The starting design is an 87-residue minibinder of three helices, modelled against a Bacillus restriction endonuclease, or possibly one domain of it.

Target sequence: MNGRQFEEFLSCLYEFFGYKTEVTKGSGDFGADLILKDNNETIIVQAKRYSNKVSLQAVQEIVAAKKYYNANHAWVVTNNYFTAPARKLADANDVLLVDRDLLIKLSAQMNRQNNQQPTNLEQSSY

Starting binder sequence: NSSLMKFLFPFLLLAYIQIFIYLQKDEDEEEDEEEKEEEEKFIDSLFKNIKISLDILKKITTKNKDKLQKLYDFYDKFKKEFEKKKQ

The two are predicted to dock like this:
Amino acid sequence: MNGRQFEEFLSCLYEFFGYKTEVTKGSGDFGADLILKDNNETIIVQAKRYSNKVSLQAVQEIVAAKKYYNANHAWVVTNNYFTAPARKLADANDVLLVDRDLLIKLSAQMNRQNNQQPTNLEQSSY
Amino acid sequence: NSSLMKFLFPFLLLAYIQIFIYLQKDEDEEEDEEEKEEEEKFIDSLFKNIKISLDILKKITTKNKDKLQKLYDFYDKFKKEFEKKKQ
Repeated sequence: MNGRQFEEFLSCLYEFFGYKTEVTKGSGDFGADLILKDNNETIIVQAKRYSNKVSLQAVQEIVAAKKYYNANHAWVVTNNYFTAPARKLADANDVLLVDRDLLIKLSAQMNRQNNQQPTNLEQSSY
Repeated sequence: NSSLMKFLFPFLLLAYIQIFIYLQKDEDEEEDEEEKEEEEKFIDSLFKNIKISLDILKKITTKNKDKLQKLYDFYDKFKKEFEKKKQ
């Protein structure tokens, strides 16, 4: 999967949900990997591929990038976790941190909403 | 159903970004075998929940069936690349 195919996917996803979007690769020198634009908002995304926890340095970088791109939102995404200092700095600067725990929570919320059987009238086996 | 739409979009967006990060990983990068297995399990769980999410969208939307089919096609494409990389 190359970056162009991923941008095509993201455009399809945004359009399905009713957004007009522009997905571009960010400049690595300014700390953003993806720039996601819809009609009114710009989201910058930094993606971190590390076997180690992501430190506050990543948050420092995207805070600067948020100003450079005049973005409304800034996200740091990892397949790992963040350090406590990184979380503190992100909270202070309205940076969204996306790790495995967030995805697990979103999945659980989605599954709970989808499994809305109002009352389960199954026989008690006990 | 608008409550479900509020969770589905951010979940799908973030899950696919994480899958893309995983698929861009070089084979030559050194990783502990235990960490590699844990990451594979995490990504596999994302695919499972993406499929559930698409099935929910199929149930609750009456419009954009062509775009929904494209999302299923992308799911299959990403899943194939993940399975290839696992081997």

Binder helix 1 lays mostly hydrophobic side chains across a surface that includes target Phe6, Leu13, Phe17, Trp75, Val77 and Leu103. Helix 2 runs beside target Arg100 through Asn114, helix 3 covers target residues from Met1 to Phe16, and the loop after helix 1 reaches target Arg49. Every structure and binding outcome described here is a computational prediction, not a measurement. Each variant is made from, and compared with, the reference: the best design up to that point.

The first variant carries Ser53→Ala and is predicted to bind more strongly than the starting design. Both side chains in binder helix 2 only graze target Met110, although binder Phe11 gains contact with target Ser107. The contacts explain little, but alanine's greater preference for helices may steady the binder. This variant becomes the reference.

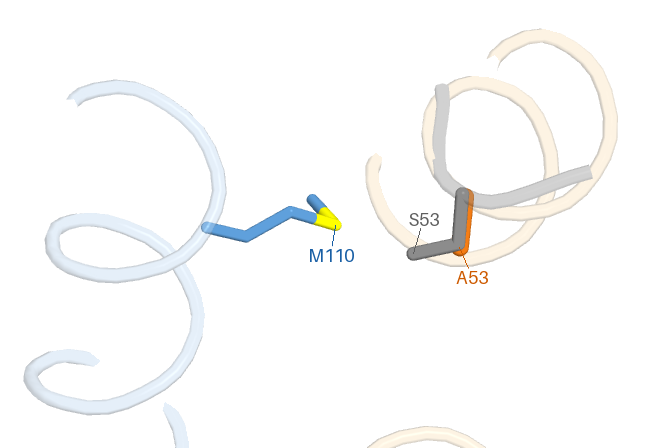
Ser53→Ala beside target Met110, with the old side chain in gray, the new one in orange and the target in blue. Only one of the repeated predictions is pictured each time, with dashes for its possible hydrogen bonds; a bond that most other predictions lack is treated as absent in the text.

With Phe9→His and Phe42→Arg, predicted affinity decreases. His9 keeps the phenylalanine's contacts with target Leu13, Tyr14, Phe17 and Tyr19, but brings a polar ring into a hydrophobic site. Arg42 gives up the contact with target Leu103 and places a positive charge near target Arg100. Either change could account for the decline, and neither is kept.

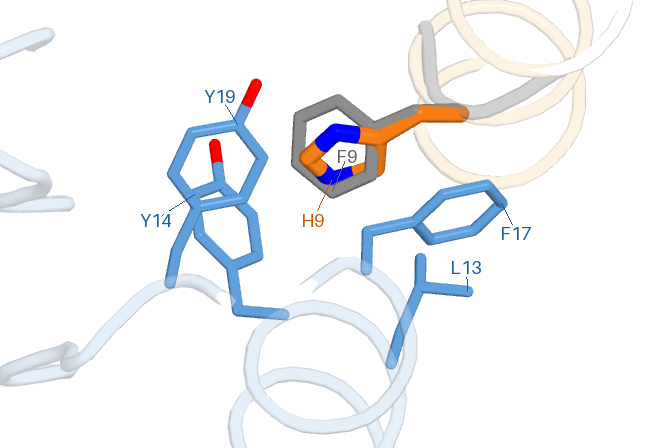
Phe9→His with target Leu13, Tyr14, Phe17 and Tyr19.

Following Phe7→Met and Leu14→Ile, computed affinity falls below that of the reference. Both replacements lie in helix 1. Met7 trades target Leu106 for Gln113, while Ile14 retains target Val98 and Leu103 but loses Trp75. Although both new residues are hydrophobic, their shapes apparently fit less well, and the pair is dropped.

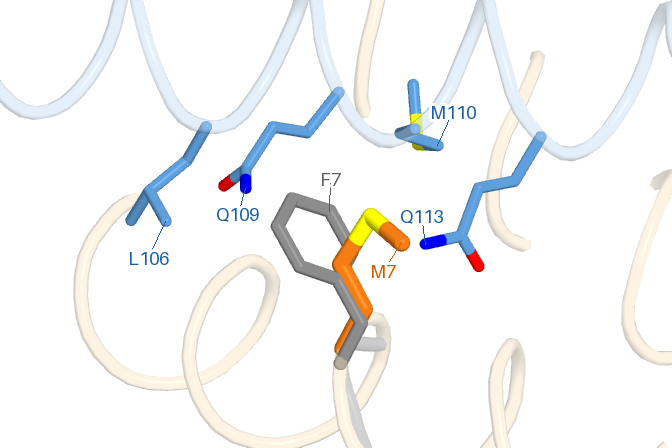
Phe7→Met with target Leu106, Gln109, Met110 and Gln113.

Phe9→Ala in the binder greatly weakens predicted binding. The phenylalanine ring spans target Leu13, Tyr14, Phe17 and Tyr19, whereas the alanine methyl reaches only Phe17. Neighboring binder residues Leu8 and Leu13 also lose contacts. Because this replacement stands alone, it is good evidence that the site needs bulk. Phe9 stays.

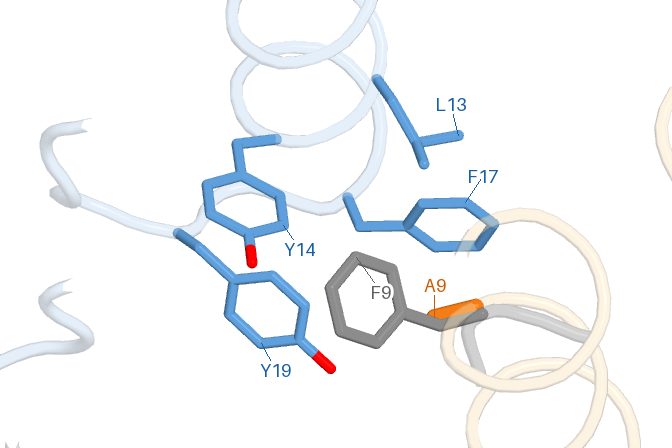
Phe9→Ala with target Leu13, Tyr14, Phe17 and Tyr19.

Relative to the reference, Leu4→Ile with Ile17→Val is expected to bind much worse. Ile4 adds contact with target Asn114 and a backbone hydrogen bond to Gln113, and Val17 touches target Phe6 as well as Val77. Elsewhere, binder Phe7 loses target Met110 and binder Phe11 loses target Leu103. These mixed changes do not explain so large a decline, and the variant is set aside.

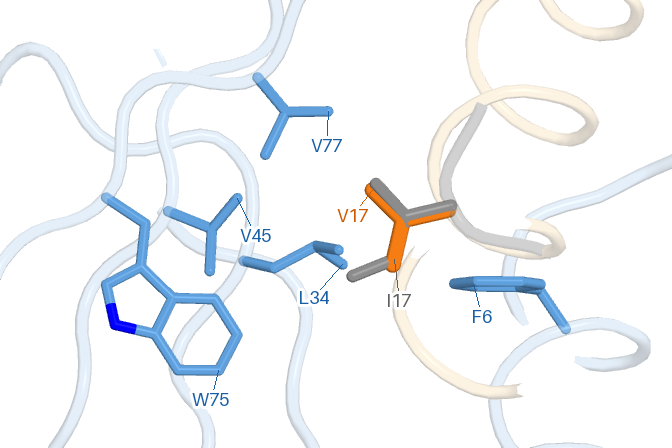
Ile17→Val with target Phe6, Leu34, Val45, Trp75 and Val77.

The pair Lys25→Asp and Phe74→Ile weakens the modelled interaction. In the binder loop, Lys25 rests against target Arg49, which the shorter aspartate scarcely reaches despite its complementary charge. In helix 3, Ile74 keeps target Phe9 and gains Met1, but loses the ring's contacts with Glu8 and Cys12. Reduced packing at either site may be responsible, and the reference stands.

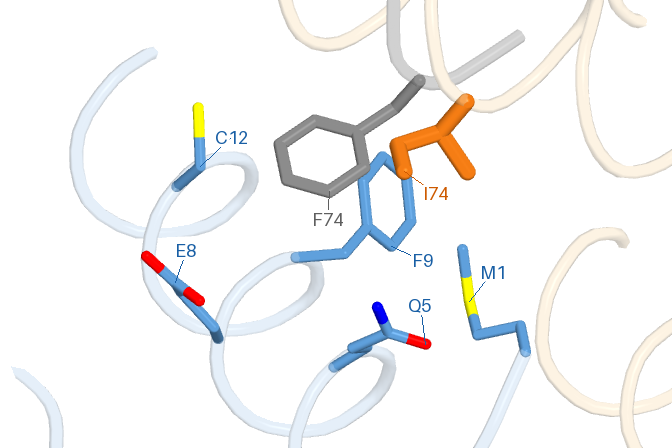
Phe74→Ile with target Met1, Gln5, Glu8, Phe9 and Cys12.

The next variant carries Pro10→Arg and Lys77→Glu and is predicted to bind more strongly than the reference. Pro10 has no stable target contact and Arg10 only brushes target Leu96, but removing a proline restores a backbone hydrogen-bond donor within helix 1. Along that helix, Gln18 gains a hydrogen bond to the backbone of target Val98, and Ile21 reaches target Thr78. Glu77 lies against target Met1 and hydrogen-bonds to Gln5, which the lysine hardly touches. Both replacements enter the new reference.

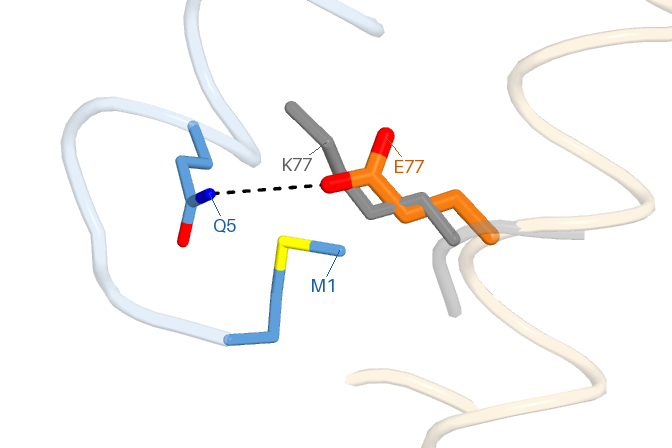
Lys77→Glu with target Met1 and Gln5.

With the reversal Glu77→Lys, predicted affinity roughly matches that of the reference. The lysine touches target Met1 but lacks the hydrogen bond to Gln5, so that bond appears dispensable. This points to Pro10→Arg as the main source of the preceding gain, perhaps through a more regular helix. The reference keeps Glu77.

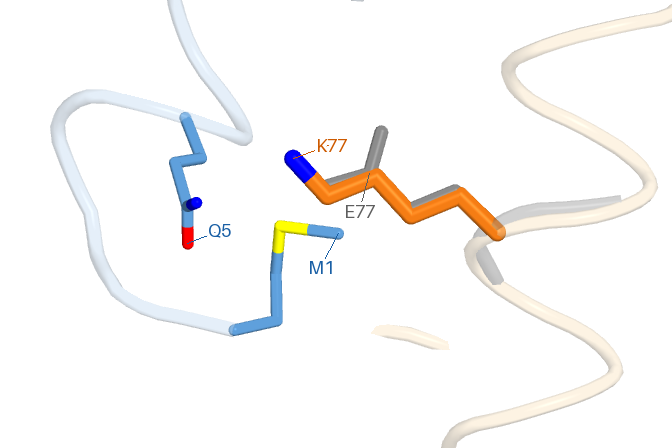
Glu77→Lys with target Met1 and Gln5.

Following Phe9→Leu and Glu38→Leu, computed affinity is about maintained. Leu9 reaches the same target residues as phenylalanine: Leu13, Tyr14, Phe17 and Tyr19. Binder position 38 remains at the margin of target Arg100 with either side chain. Together with the alanine and histidine variants, this suggests that position 9 needs hydrophobic bulk but not necessarily a ring. Neither replacement is adopted.

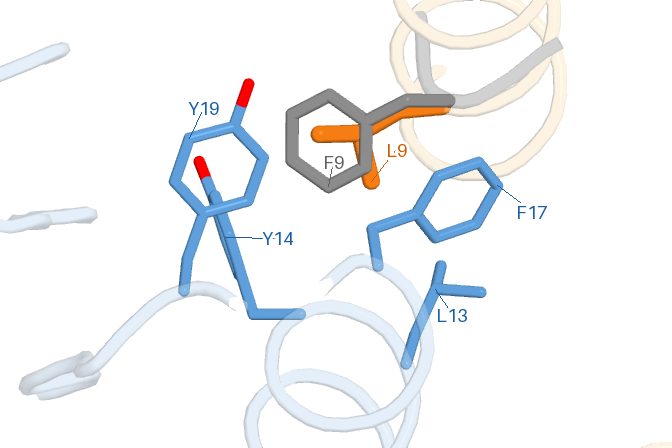
Phe9→Leu with target Leu13, Tyr14, Phe17 and Tyr19.

Ile17→Leu with Glu29→Tyr leaves predicted binding much as it is. Leu17 preserves the contacts with target Phe6, Trp75 and Val77 and adds Val45. Tyr29 gives up the salt bridge to target Arg49 and merely skims Ser51. Both changes may be harmless, or better packing may offset the lost charge pair. The reference is unchanged.

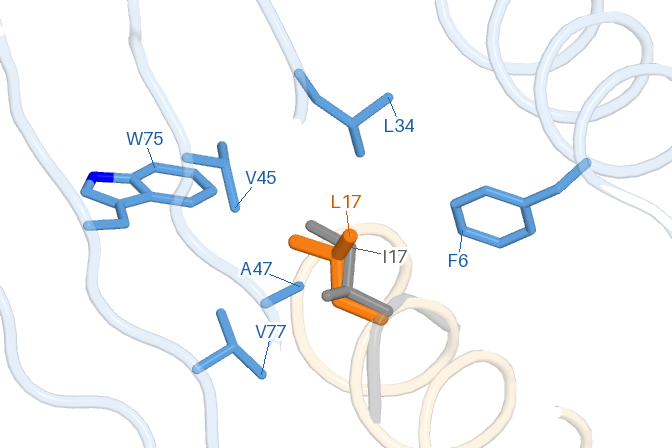
Ile17→Leu with target Phe6, Val45, Trp75 and Val77 among the surrounding residues.

Relative to the reference, Arg10→Ala with Leu12→Arg is expected to bind much worse. Ala10 picks up target Trp75, but Arg12 loses the leucine's close fit against target Leu13 and Phe17. The binder shifts on the target, and its Met5 and Phe7 lose contacts. A charge on the hydrophobic face of helix 1 is the likelier cause, although the variant does not isolate it. Both replacements are discarded.

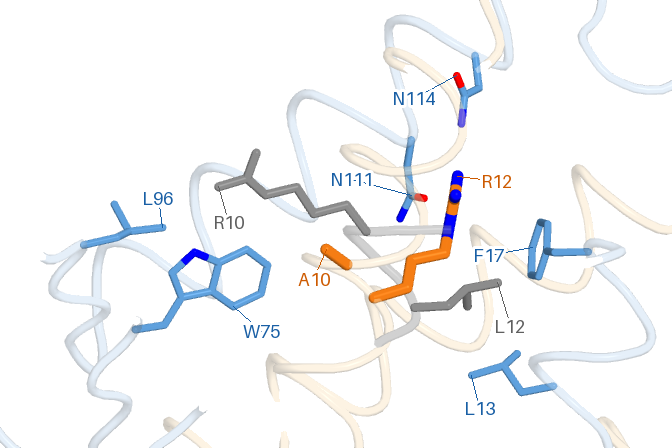
Leu12→Arg and Arg10→Ala with target Leu13, Phe17, Trp75, Leu96, Asn111 and Asn114.

The pair Ile21→Gln and Glu81→Phe weakens the modelled interaction. Gln21 hydrogen-bonds to the backbone of target Lys48, Val77 and Asn79, but loses the isoleucine's contacts with Ala47 and Arg49. Phe81 rests on target Met1 in place of a hydrogen bond to its backbone. Binder Leu13 and Leu14 also lose hydrophobic contacts. The new polar bonds apparently fail to compensate, and the pair is not retained.

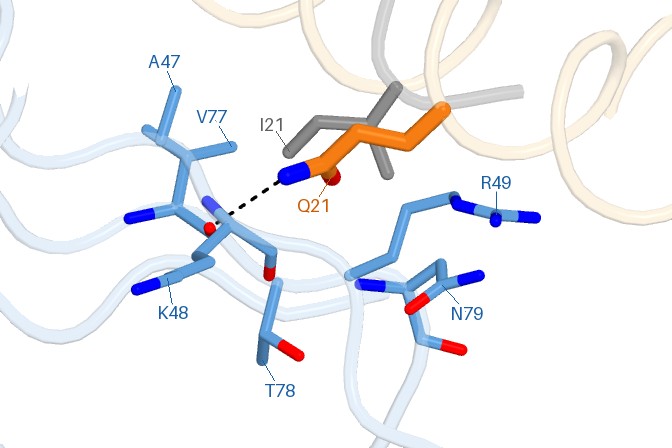
Ile21→Gln with target Ala47, Lys48, Arg49, Val77, Thr78 and Asn79.

A variant carrying Lys25→Glu and Asn49→Gln is predicted to bind more weakly than the reference. Glu25 removes a like-charge pairing with target Arg49 but makes no lasting contact, and binder Glu29 loses its salt bridge to that arginine. In helix 2, the longer Gln49 keeps the hydrogen bond to target Asn111 but not the one to Ser107. Either site could be responsible, and both keep their original residues.

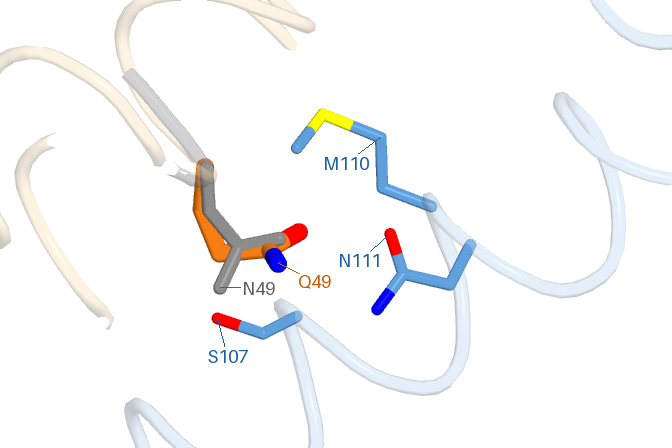
Asn49→Gln with target Ser107, Met110 and Asn111.

With Ile52→Ser, predicted affinity stays close to that of the reference. The isoleucine in helix 2 lies against target Met110, which the small, polar serine hardly reaches. That contact seems to contribute little, possibly because binder Phe7 and Phe11 also cover the methionine. Ile52 remains.

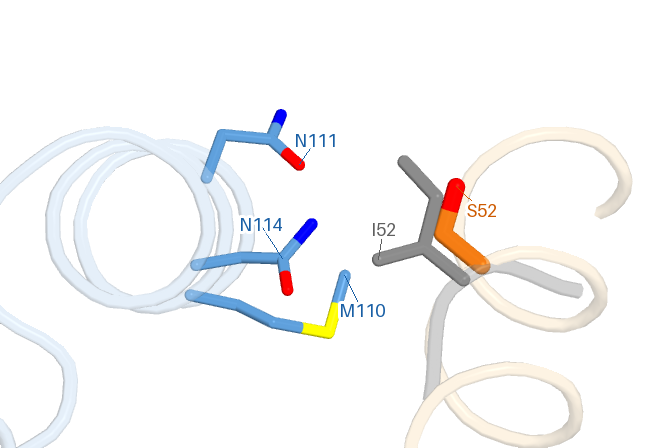
Ile52→Ser with target Met110, Asn111 and Asn114.

Following Leu12→Phe and Ile21→Ala, computed affinity drops sharply. Phe12 retains target Leu13 and Phe17, although neighboring binder Leu13 loses target Leu13 and Tyr14. Ala21 keeps only target Ala47, giving up Arg49, Val77 and Thr78. An underfilled site at position 21 is a plausible cause, but crowding by the larger ring at position 12 cannot be excluded. The reference stands.

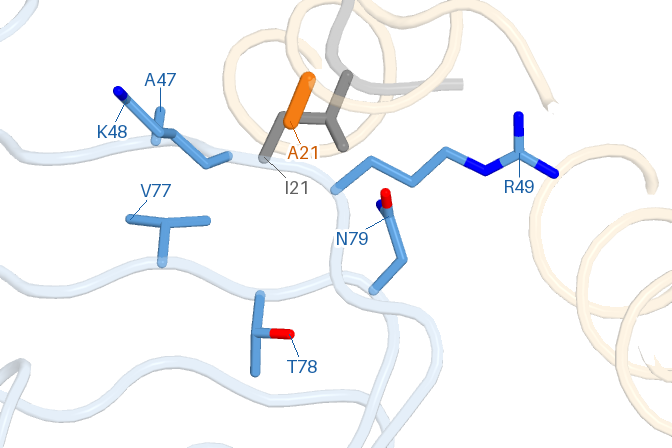
Ile21→Ala with target Ala47, Lys48, Arg49, Val77, Thr78 and Asn79.

Glu81→Pro in the binder greatly weakens predicted binding. The glutamate hydrogen-bonds to the backbone of target Met1, whereas proline makes no persistent contact. Contacts also disappear at binder Leu8, Leu13 and Ile21, on a different helix. The phenylalanine variant loses the same bond with a smaller decline, which suggests that proline additionally disturbs helix 3 and the binder's fit. Glu81 stays.

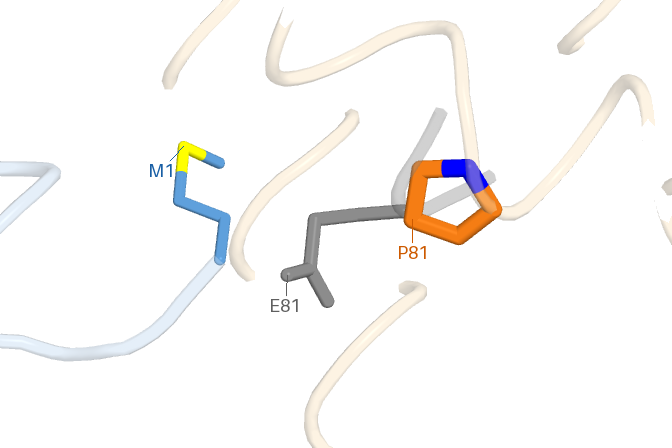
Glu81→Pro beside target Met1.

Relative to the reference, Phe20→Trp is expected to bind about equally well. The larger ring in helix 1 keeps target Phe6 and exchanges Met1 and Gly3 for Leu34 and Ala47. The site appears to accommodate either aromatic residue, and the replacement is not adopted.

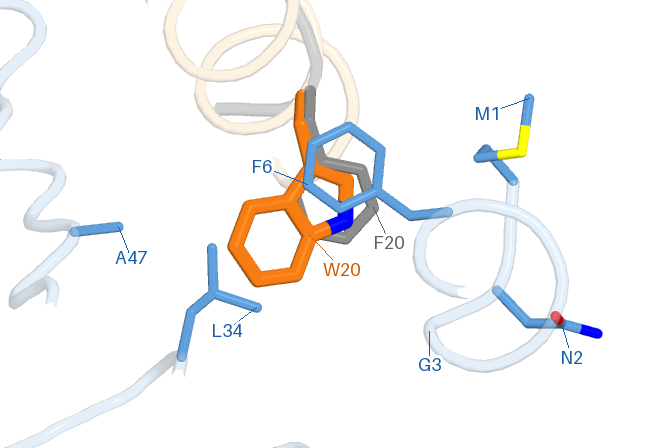
Phe20→Trp with target Met1, Gly3, Phe6, Leu34 and Ala47.

The best design overall carries Ser53→Ala, Pro10→Arg and Lys77→Glu. It is predicted to bind much more strongly than the starting design, and its interface is modelled with confidence.

Final binder sequence: NSSLMKFLFRFLLLAYIQIFIYLQKDEDEEEDEEEKEEEEKFIDSLFKNIKIALDILKKITTKNKDKLQKLYDFYDEFKKEFEKKKQ

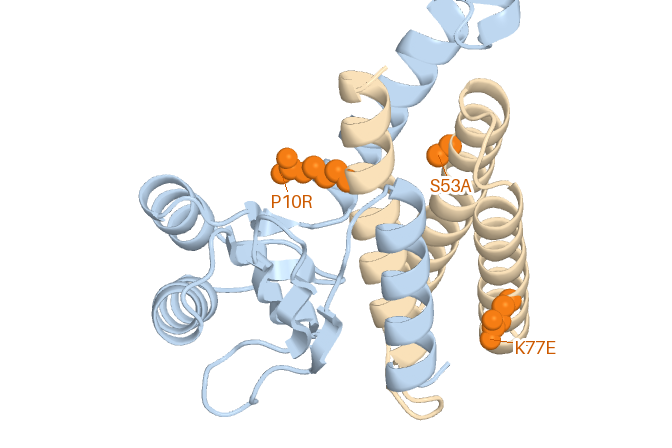
The final complex, with the target in pale blue, the binder in pale orange and the side chains that differ from the start as orange spheres.

For this target, the predictions favor a continuous hydrophobic face on binder helix 1. The clearest requirement is a large nonpolar side chain at position 9, phenylalanine or probably leucine, against target Leu13, Tyr14, Phe17 and Tyr19. Paired replacements, which give less certain evidence, support keeping binder Leu12 against target Leu13 and Phe17, and binder Ile21 against target Ala47, Val77 and Thr78. They also support binder Phe7 and Leu14 on that helix, with Phe42 and Phe74 on the flanking helices. Position 17 appears to accept isoleucine or leucine, and position 20 phenylalanine or tryptophan, while positions 52 and 77 tolerate some variation.

The predictions also favor helix-compatible residues where direct contact is slight, as with binder Arg10 and Ala53. They disfavor proline at positions 10 and 81, and shrinking position 9 to alanine. More tentatively, they argue against small or polar residues at position 21, a charge at position 12, and a positive charge facing target Arg100. Neither variant with an acidic residue at binder position 25 improves predicted binding, despite the nearby target Arg49. Overall, the modelled interface favors well-filled hydrophobic sites on intact helices over added polar contacts.